# Reading a two-helix binder on leucine--tRNA ligase

## The starting design and how it sits

Our target is leucine--tRNA ligase from Euteleostomi, the enzyme that attaches leucine to its tRNA; the chain used here may be only one domain of it. The binder is a minibinder of 83 residues. Structures and outcomes alike are computed by a prediction model, not measured, and real binding may differ.

Target sequence: QASERVILHCAEYEDAVATLSIMLAPMAPHIASEIWKGLSHIPNKLCTHHRWDLDVLQQPWPTVDPEYLQQPDIVDMTVLINNKFCGKVGVPQQVARDAEVIRELVLQSKLGSEYLQGRTITKFFLSPRTALVNFLVQE

Starting design: VFKIYKKYFKKFKKKYESQIKEIMKSKKRKLLRKFKKRGNYEEAKEALSILNKLESLMMKIMKKIFEFFIRFERERERREREQ

Backbone model:
């Protein structure tokens, strides 16, 4: 509940929803206009590059942000500890098949700090096709 | 005339869907990077889940609109032939 409110007040989330509305508009202009109207009336706009005073069809077509063209895709790696789901860790796609790098990335993550720090890892298994890693730890 | 538009509609739909996915991929990466800096994985996961659901709904709406247009044009051609 509280995390949903924090997410909704994020400029990047606001931009993502606005972008979807703009892209929907050619196919469903009524629905897109209603979504845009709702978005434009939310006070304290965080995303400033949209023309909130204009209708959705008057917005320029969105472009891919050049900064993120060069960024690797993120794969959500499912993390199991002793065969039980613990959470997910985002890892770059180009290392998603590298067990050694995945092990370190998970250990350095918030999930690793909370659940793996100080524990003896006896084995770990990486399943790249299902984006899954399983840490077997000594109890 | 509409037979020609049907061919171009299929090509347009495929290109349009590809563009949407690429643009939204960029926006999702930007969002994920902000939350990874904060170490707040649960919020990032929830935000991405919501965006994925919205994108999926948009794709379903688009598919239904395309199907309606095709059915409408097929019926219109049938009526014209009966005259």
């Amino acid at each position: 509940q509280a995390s949903e409110r924090v997410i909704l007040h994020c400029a990047e989330y606001e931009d993502a929803v606005a972008t979807l509305s703009i892209m929907l508009a050619p196919m469903a202009p009524h629905i897109a206009s209603e979504i845009w109207k709702g978005l434009s009336h939310i006070p304290n706009k965080l995303c400033t590059h949209h023309r909130w005073d204009l209708d959705v069809l008057q917005q320029p077509w969105p472009t891919v942000d050049p900064e993120y063209l060069q960024q690797p895709d993120i794969v959500d790696m499912t993390v199991l500890i002793n065969n039980k789901f613990c959470g997910k860790v985002g890892v770059p796609q180009q290392v998603a098949r590298d067990a050694e790098v995945i092990r370190e990335l998970v250990l350095q993550s918030k999930l690793g700090s909370e659940y793996l720090q100080g524990r003896t890892i006896t084995k770990f298994f990486l399943s790249p096709r299902t984006a899954l890693v399983n840490f077997l730890v000594q109890e | 005339v509409f037979k020609i538009y049907k061919k171009y509609f299929k090509k347009f739909k495929k290109k349009y869907e590809s563009q949407i996915k690429e643009i939204m991929k960029s926006k999702k990466r930007k969002l994920l990077r902000k939350f990874k800096k904060r170490g707040n994985y649960e919020e990032a996961k929830e935000a991405l889940s919501i965006l994925n659901k919205l994108e999926s709904l948009m794709m379903k709406i688009m598919k239904k609109i395309f199907e309606f247009f095709i059915r409408f044009e097929r019926e219109r051609e049938r009526r014209e032939r009966e005259q």

How does the starting design sit? Two binder helices supply the contacts. On helix 1, I20, I23 and M24 pack around the target's M23, with I23 also meeting P62 and M24 reaching A16 and L20. Y16 hydrogen-bonds to the backbone of M23, and Q19 to W61. Farther along come the charges: K27 pairs with D15, K34 with E12 and R33 with E67, while R29 lies against Y68. Helix 2 brings A47 to I7, I50 and L51 to Y13, M58 to L20, M23 and L24, and M62 and I65 to M27.

So we have a greasy center with charged residues around it. Each variant below changes the working design, meaning the best one so far, and its substitutions are carried forward only if the prediction improves.

## The greasy center, from both helices

Q: F35 is on the binder's helix 1, lightly touching the target's I7. If we make F35L, do we lose affinity?

A: No, predicted affinity is kept, and the working design stays as it was. L35 packs on the target's L8 instead, while I50 on helix 2 loses its contact with Y13. Perhaps little changes because one hydrophobic side chain replaces another.

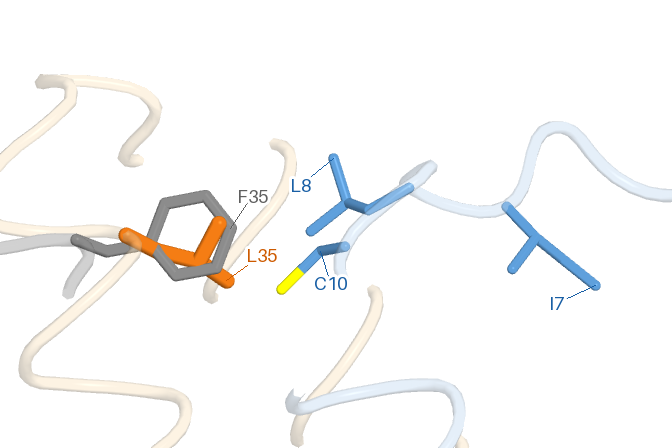
F35L, with the old side chain in gray, the new one in orange and the target's I7, L8 and C10 in blue. The close-ups each come from a single predicted structure, whose polar contacts are dashed; the discussion ignores those that don't recur across predictions.

Q: Now two substitutions on helix 1. I23 packs on the target's M23 and P62, and L31 on E12 and Y13. Can you tell me whether I23Y with L31A improves or worsens binding to the target?

A: It worsens it, by prediction, so neither change is kept. The model is not sure enough of the new arrangement for us to read contacts from it. Tyrosine is bulkier and more polar than isoleucine, and alanine is much smaller than leucine, so either could disturb a fitted hydrophobic surface. This variant can't tell us which one does.

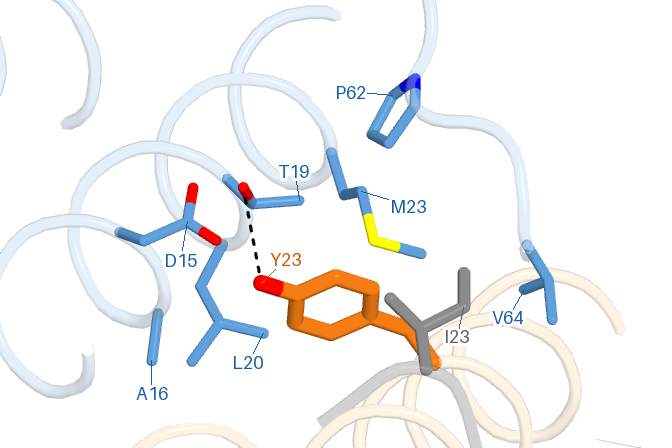
I23Y beside the target's M23, P62 and V64, with D15, A16, T19 and L20 also drawn.

Q: On helix 2, Y41 has no steady contact with the target, and L54 only grazes Y13, V17 and L20. Is binding to the target preserved, improved, or reduced following Y41Q and L54F?

A: Preserved, according to the prediction, and the working design is unchanged. Q41 finds no steady partner either. F54 is larger and packs on the target's L20, L24 and I35. The binder shifts as a whole: L51 gains V17, but I65 loses A28. Possibly the gains and losses offset each other.

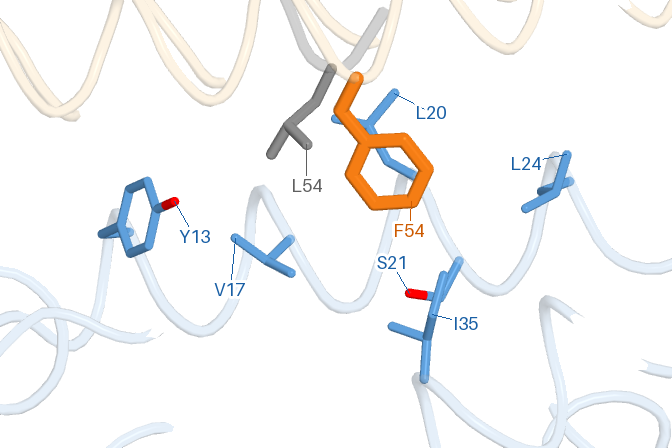
L54F beside the target's Y13, V17, L20, S21, L24 and I35.

## The helix 1 face near Y68

Q: I20 packs on the target's M23, and S26, also on helix 1, lightly touches V64, D65 and Y68. If we make I20M and S26A, do we lose affinity?

A: No, affinity is predicted to hold, and the working design stays put. M20 still packs on M23, and A26 now packs on Y68. The pose moves a little, bringing E22 to L69 and I23 to V64 while I65 leaves A28. Methionine and isoleucine are both hydrophobic, which may be why M23 accepts either.

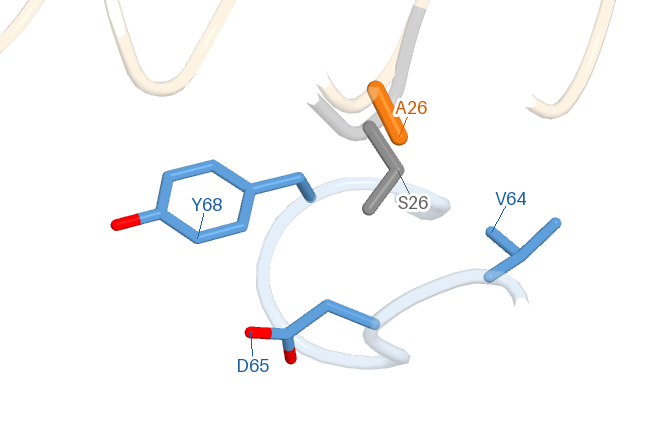
S26A beside the target's V64, D65 and Y68.

Q: S26A returns with a new partner. On helix 2, I65 packs on the target's M27 and A28. Can you tell me whether S26A with I65E improves or worsens binding?

A: It improves it, the model predicts, and both substitutions join the working design. A26 packs on V64 and Y68, where the serine had made only light contact. E65 keeps M27 but gives up A28, and nearby I61 gains I31. Alanine has no hydroxyl to place against these largely nonpolar neighbors, which may help. The contacts don't show why glutamate would suit position 65, and the two effects remain unseparated.

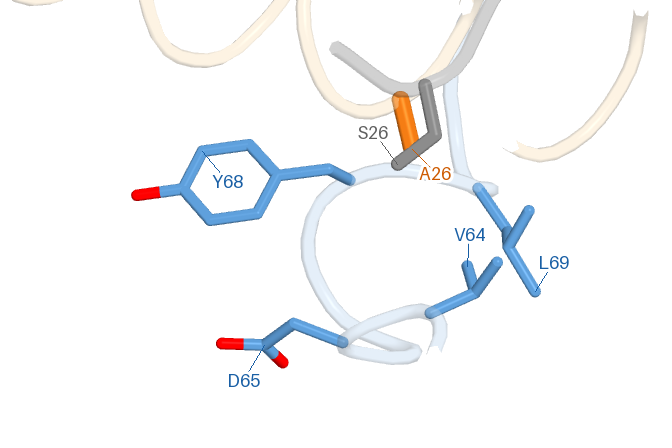
S26A beside the target's V64, D65, Y68 and L69.

Q: In the working design, E22 on helix 1 packs on the target's L69, and E46 on helix 2 has no steady contact. Is binding preserved, improved, or reduced following E22N and E46R?

A: Preserved, as far as the prediction goes, so both glutamates stay. N22 makes only slight contact with L69, and R46 only slight contact with I7. Both positions seem loosely engaged before and after, so there may be little to win or lose.

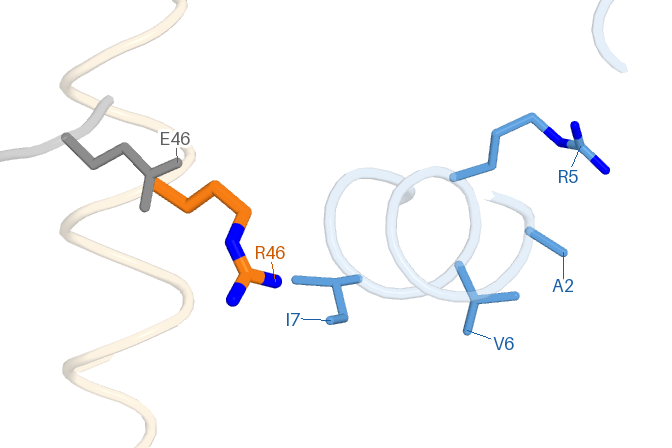
E46R beside the target's A2, R5, V6 and I7.

Q: Here is a single substitution. R29, on helix 1, hydrogen-bonds to the backbone of the target's L69 and to Q71, and packs on Q71. If we make R29N, do we lose affinity?

A: No, we gain it, in the model's estimate, and N29 is carried forward. The asparagine hydrogen-bonds to the backbone of Y68 and packs on Y68, while Y16 gives up P26. Asparagine is shorter and uncharged yet can still hydrogen-bond, which may suit this spot. Because nothing else changes, the predicted gain belongs to this substitution.

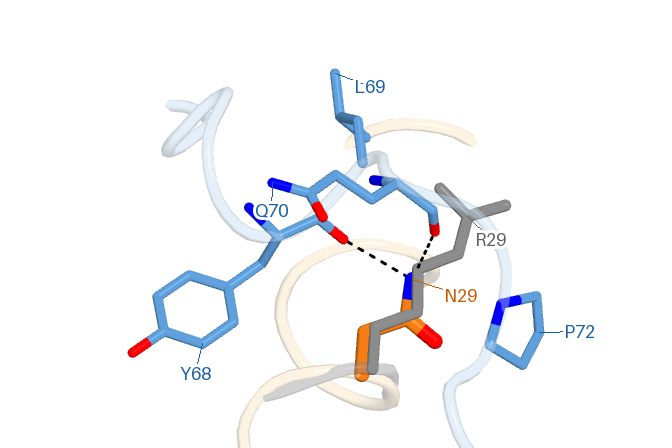
R29N beside the target's Y68, L69, Q70 and P72, with the old binder laid onto the new pose.

Q: One turn along helix 1, R33 forms a salt bridge with the target's E67 and packs on Y68. Can you tell me whether R33S improves or worsens binding?

A: Neither; it looks neutral in the prediction, and R33 remains. S33 loses the salt bridge and just grazes Y68, while A26 gains L69 and A47 gains Y13. A salt bridge costs both charges some of their water, so this one may contribute less than it appears to.

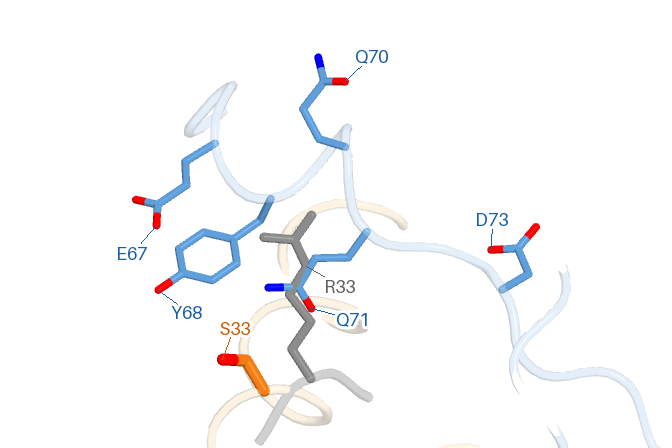
R33S beside the target's E67, Y68, Q70, Q71 and D73.

## Y13, L69 and I7: three neighborhoods

Q: On helix 2, I50 packs on the target's Y13, and L51 on Y13 and A16. Is binding preserved, improved, or reduced following I50W and L51F?

A: Reduced, the model expects, and both substitutions are dropped. F51 keeps its old partners and adds V17 and L20, yet W50 has only a weak contact with Y13. Two larger side chains next to each other may be more than this surface can accommodate. Notice that extra contacts at one position don't guarantee a better prediction overall.

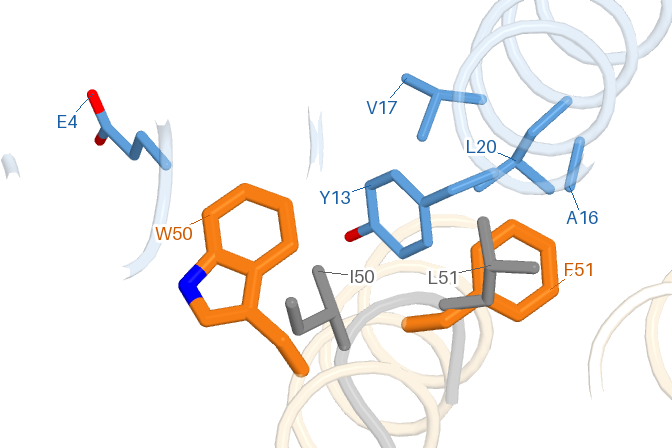
I50W and L51F beside the target's E4, Y13, A16, V17 and L20.

Q: E22 and K25, both on helix 1, pack on the target's L69. If we make E22Y and K25Y, do we lose affinity?

A: No, predicted affinity is kept, though not raised, and the working design stands. Y22 packs on V64 and L69; Y25 packs on L69 and Q94 and hydrogen-bonds to Q94. Meanwhile K27 loses its packing on A16. The aromatic rings plainly find partners, and the contacts don't explain why that brings no predicted benefit.

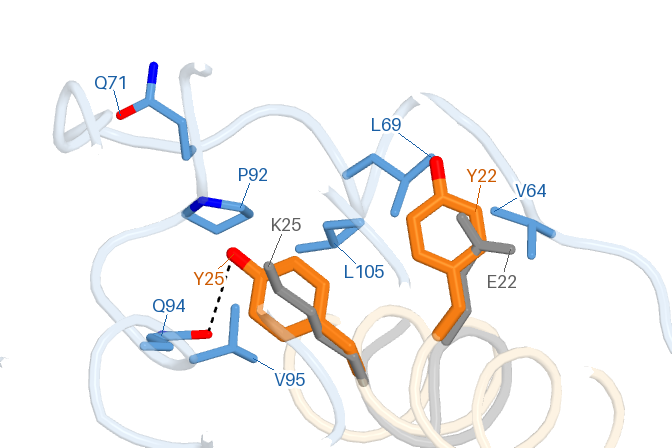
E22Y and K25Y beside the target's V64, L69, Q71, P92, Q94, V95 and L105, with the old binder laid onto the new pose.

Q: Back on helix 2, E46 now hydrogen-bonds to the target's S3 and packs on I7, while N52 has no steady contact. Can you tell me whether E46V with N52R improves or worsens binding?

A: It improves it, by prediction, and both substitutions are kept. V46 gives up the hydrogen bond to S3 but still packs on I7. E43 gains I7 too, and A47 gains Y13. Valine is nonpolar, a natural match for isoleucine, which may account for part of the gain. R52 still has no steady contact, so its share is unknown.

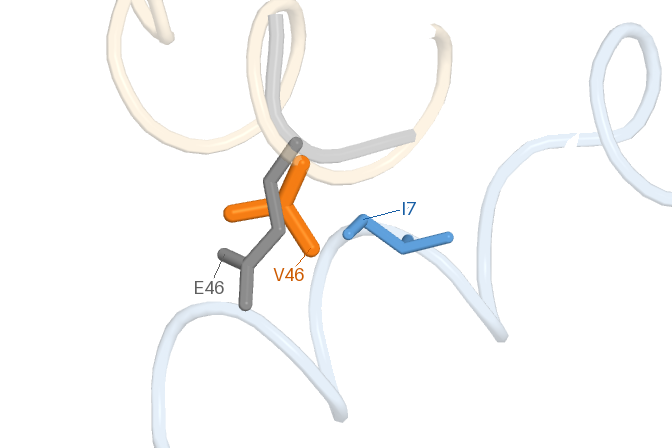
E46V beside the target's I7, with the old binder laid onto the new pose.

## Around M23 and M27, and out to Y41

Q: Y16, on helix 1, hydrogen-bonds to the backbone of the target's M23 and packs on P26, M27 and W61. M62, on helix 2, packs on M27. Is binding preserved, improved, or reduced following Y16W and M62S?

A: Improved, the prediction says, and both join the working design. W16 keeps the hydrogen bond and M27 but loses P26 and W61; S62 keeps M27. Nearby, F12 gains M27, M24 gains A16 and L54 gains L20, while K25 loses L69 and I61 loses L24. Tryptophan is a large aromatic that can still hydrogen-bond, which may help, but we can't divide the credit between the two changes.

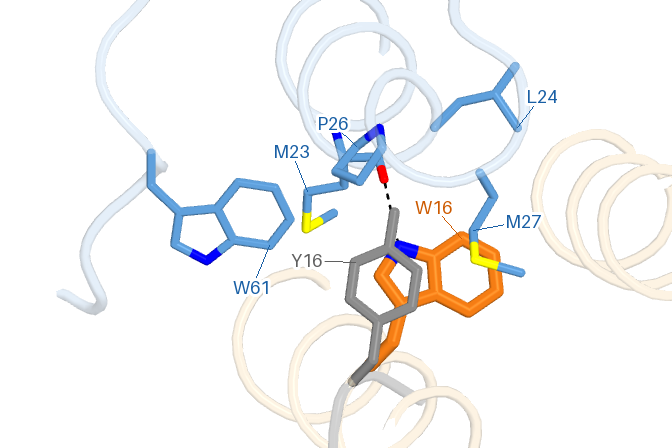
Y16W beside the target's M23, L24, P26, M27 and W61.

Q: I23 on helix 1 packs on the target's M23, P62 and V64. Y41, without a steady contact at the start, now hydrogen-bonds to D76 and to the backbone of G90, and packs on D76, K88 and V89. If we make I23V and Y41F, do we lose affinity?

A: Yes, affinity is predicted to fall, and the working design keeps I23 and Y41. V23 holds all of its partners, but F41 has no steady contact. K36 and R38 also lose backbone hydrogen bonds with G90 and K110, and E43 loses its hydrogen bond with S3; K25 gains L69. Phenylalanine lacks tyrosine's hydroxyl, so it can't replace those side-chain hydrogen bonds. That makes Y41F the likelier culprit, though not a proven one.

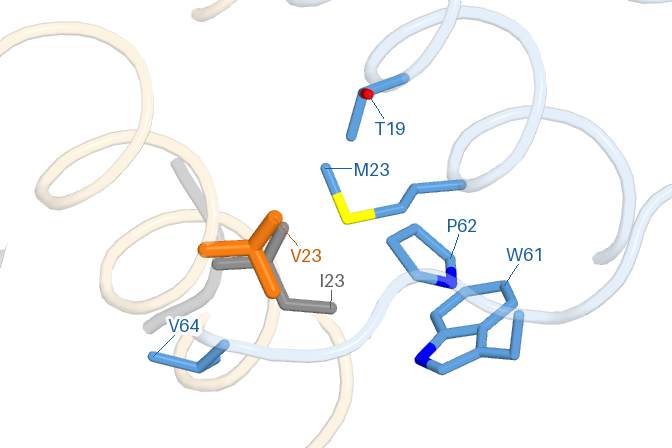
I23V beside the target's T19, M23, W61, P62 and V64.

Q: We have met I20M before. L32, also on helix 1, has no steady contact with the target. Can you tell me whether I20M with L32Y improves or worsens binding?

A: It worsens it, on the model's reckoning, and neither change is kept. M20 still packs on M23, and Y32 touches the target no more steadily than L32 did. The losses lie elsewhere: K36 loses its salt bridge with D76 and its backbone hydrogen bond with G90, and R38 its backbone hydrogen bond with K110. K25 gains L69, and I61 gains L24. The contacts at the changed positions don't explain the result.

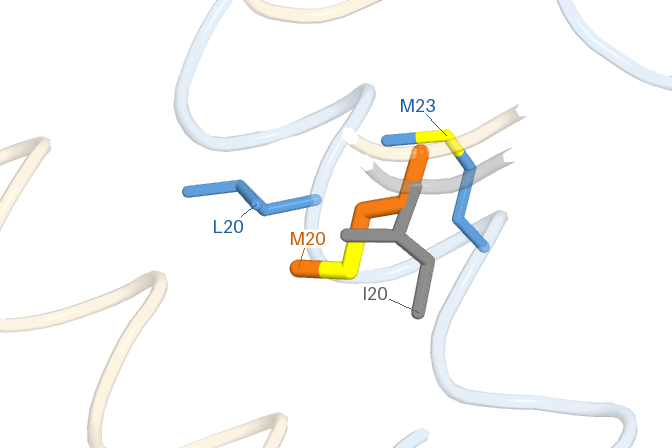
I20M beside the target's L20 and M23.

## The edge at D76 and G90, and back to Y13

Q: Y41F comes again, this time with K45R at a helix 2 position that has no steady contact. Is binding preserved, improved, or reduced?

A: Reduced, again by prediction, so Y41 and K45 stay. F41 loses all of tyrosine's steady contacts. K36 loses both D76 and G90, and F35 loses I7, while I50 gains Y13. R45 keeps the positive charge and still has no steady contact. With Y41F present in both weaker variants, the missing hydroxyl becomes a stronger suspect.

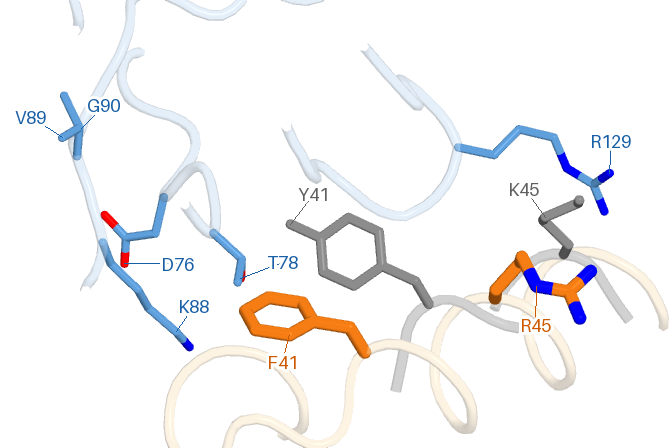
Y41F and K45R beside the target's D76, T78, K88, V89, G90 and R129.

Q: On helix 1, L31 packs on the target's E12 and Y13, and F35 on I7 and C10. If we make L31A and F35L, do we lose affinity?

A: Yes, the model predicts a loss, and both originals stay. A31 keeps E12 but loses Y13; L35 keeps C10 but loses I7. The backbone hydrogen bonds of K36 and R38 go, as does Y41's hydrogen bond to D76, despite gains by K25, K27 and N29. Both new side chains are smaller, so less hydrophobic surface may be covered. F35L alone looked neutral in the starting design, which points toward L31A without settling it.

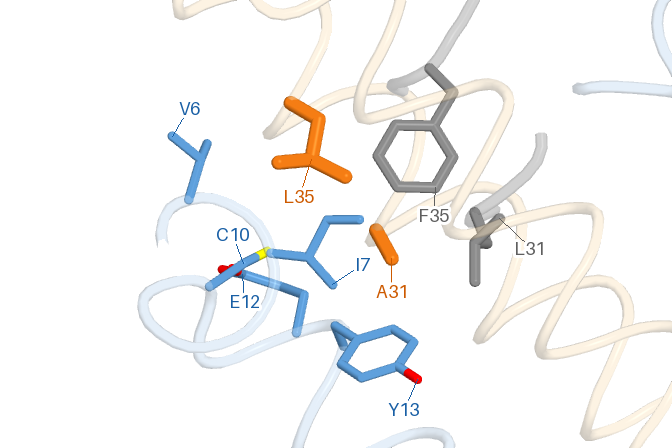
L31A and F35L beside the target's V6, I7, C10, E12 and Y13.

## The whole complex

The overall best is the variant that brought in Y16W and M62S, on top of S26A, I65E, R29N, E46V and N52R. Its predicted improvement over the starting design is large, and the model is confident of the interface.

Final design: VFKIYKKYFKKFKKKWESQIKEIMKAKKNKLLRKFKKRGNYEEAKVALSILRKLESLMMKISKKEFEFFIRFERERERREREQ

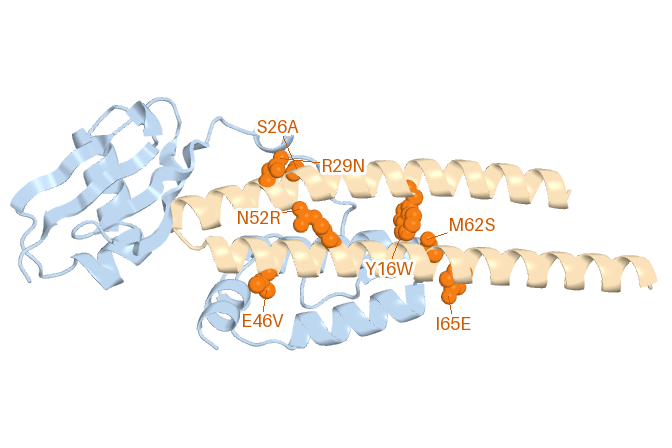
The whole final complex, with the target in pale blue, the binder in pale orange and the side chains that differ from the start as orange spheres.

## What this target wants from a binder

The predictions favor a hydrophobic core on helix 1. I20, I23 and M24 serve the target's M23, and L31 serves Y13. Both variants that shortened L31 to alanine fared worse, each with a second change. Position 20 seems to accept methionine, though its two tests disagree and each had company.

On helix 2, the predictions favor medium-sized hydrophobic residues facing Y13 and I7: L51, A47 and probably V46. Avoid enlarging positions 50 and 51 together.

Near Y68, the clearest lesson is N29, a short, uncharged residue that can hydrogen-bond. A small A26 probably fits there too. Among the charges, K27 and K34 face D15 and E12 but were never tested, while R33 looks dispensable on its own.

At the far edge, keep a tyrosine at 41, whose hydroxyl can serve D76 and G90. Near M27, W16 with S62 is favored as a pair, and E65 arrived with A26, so their separate merits remain open.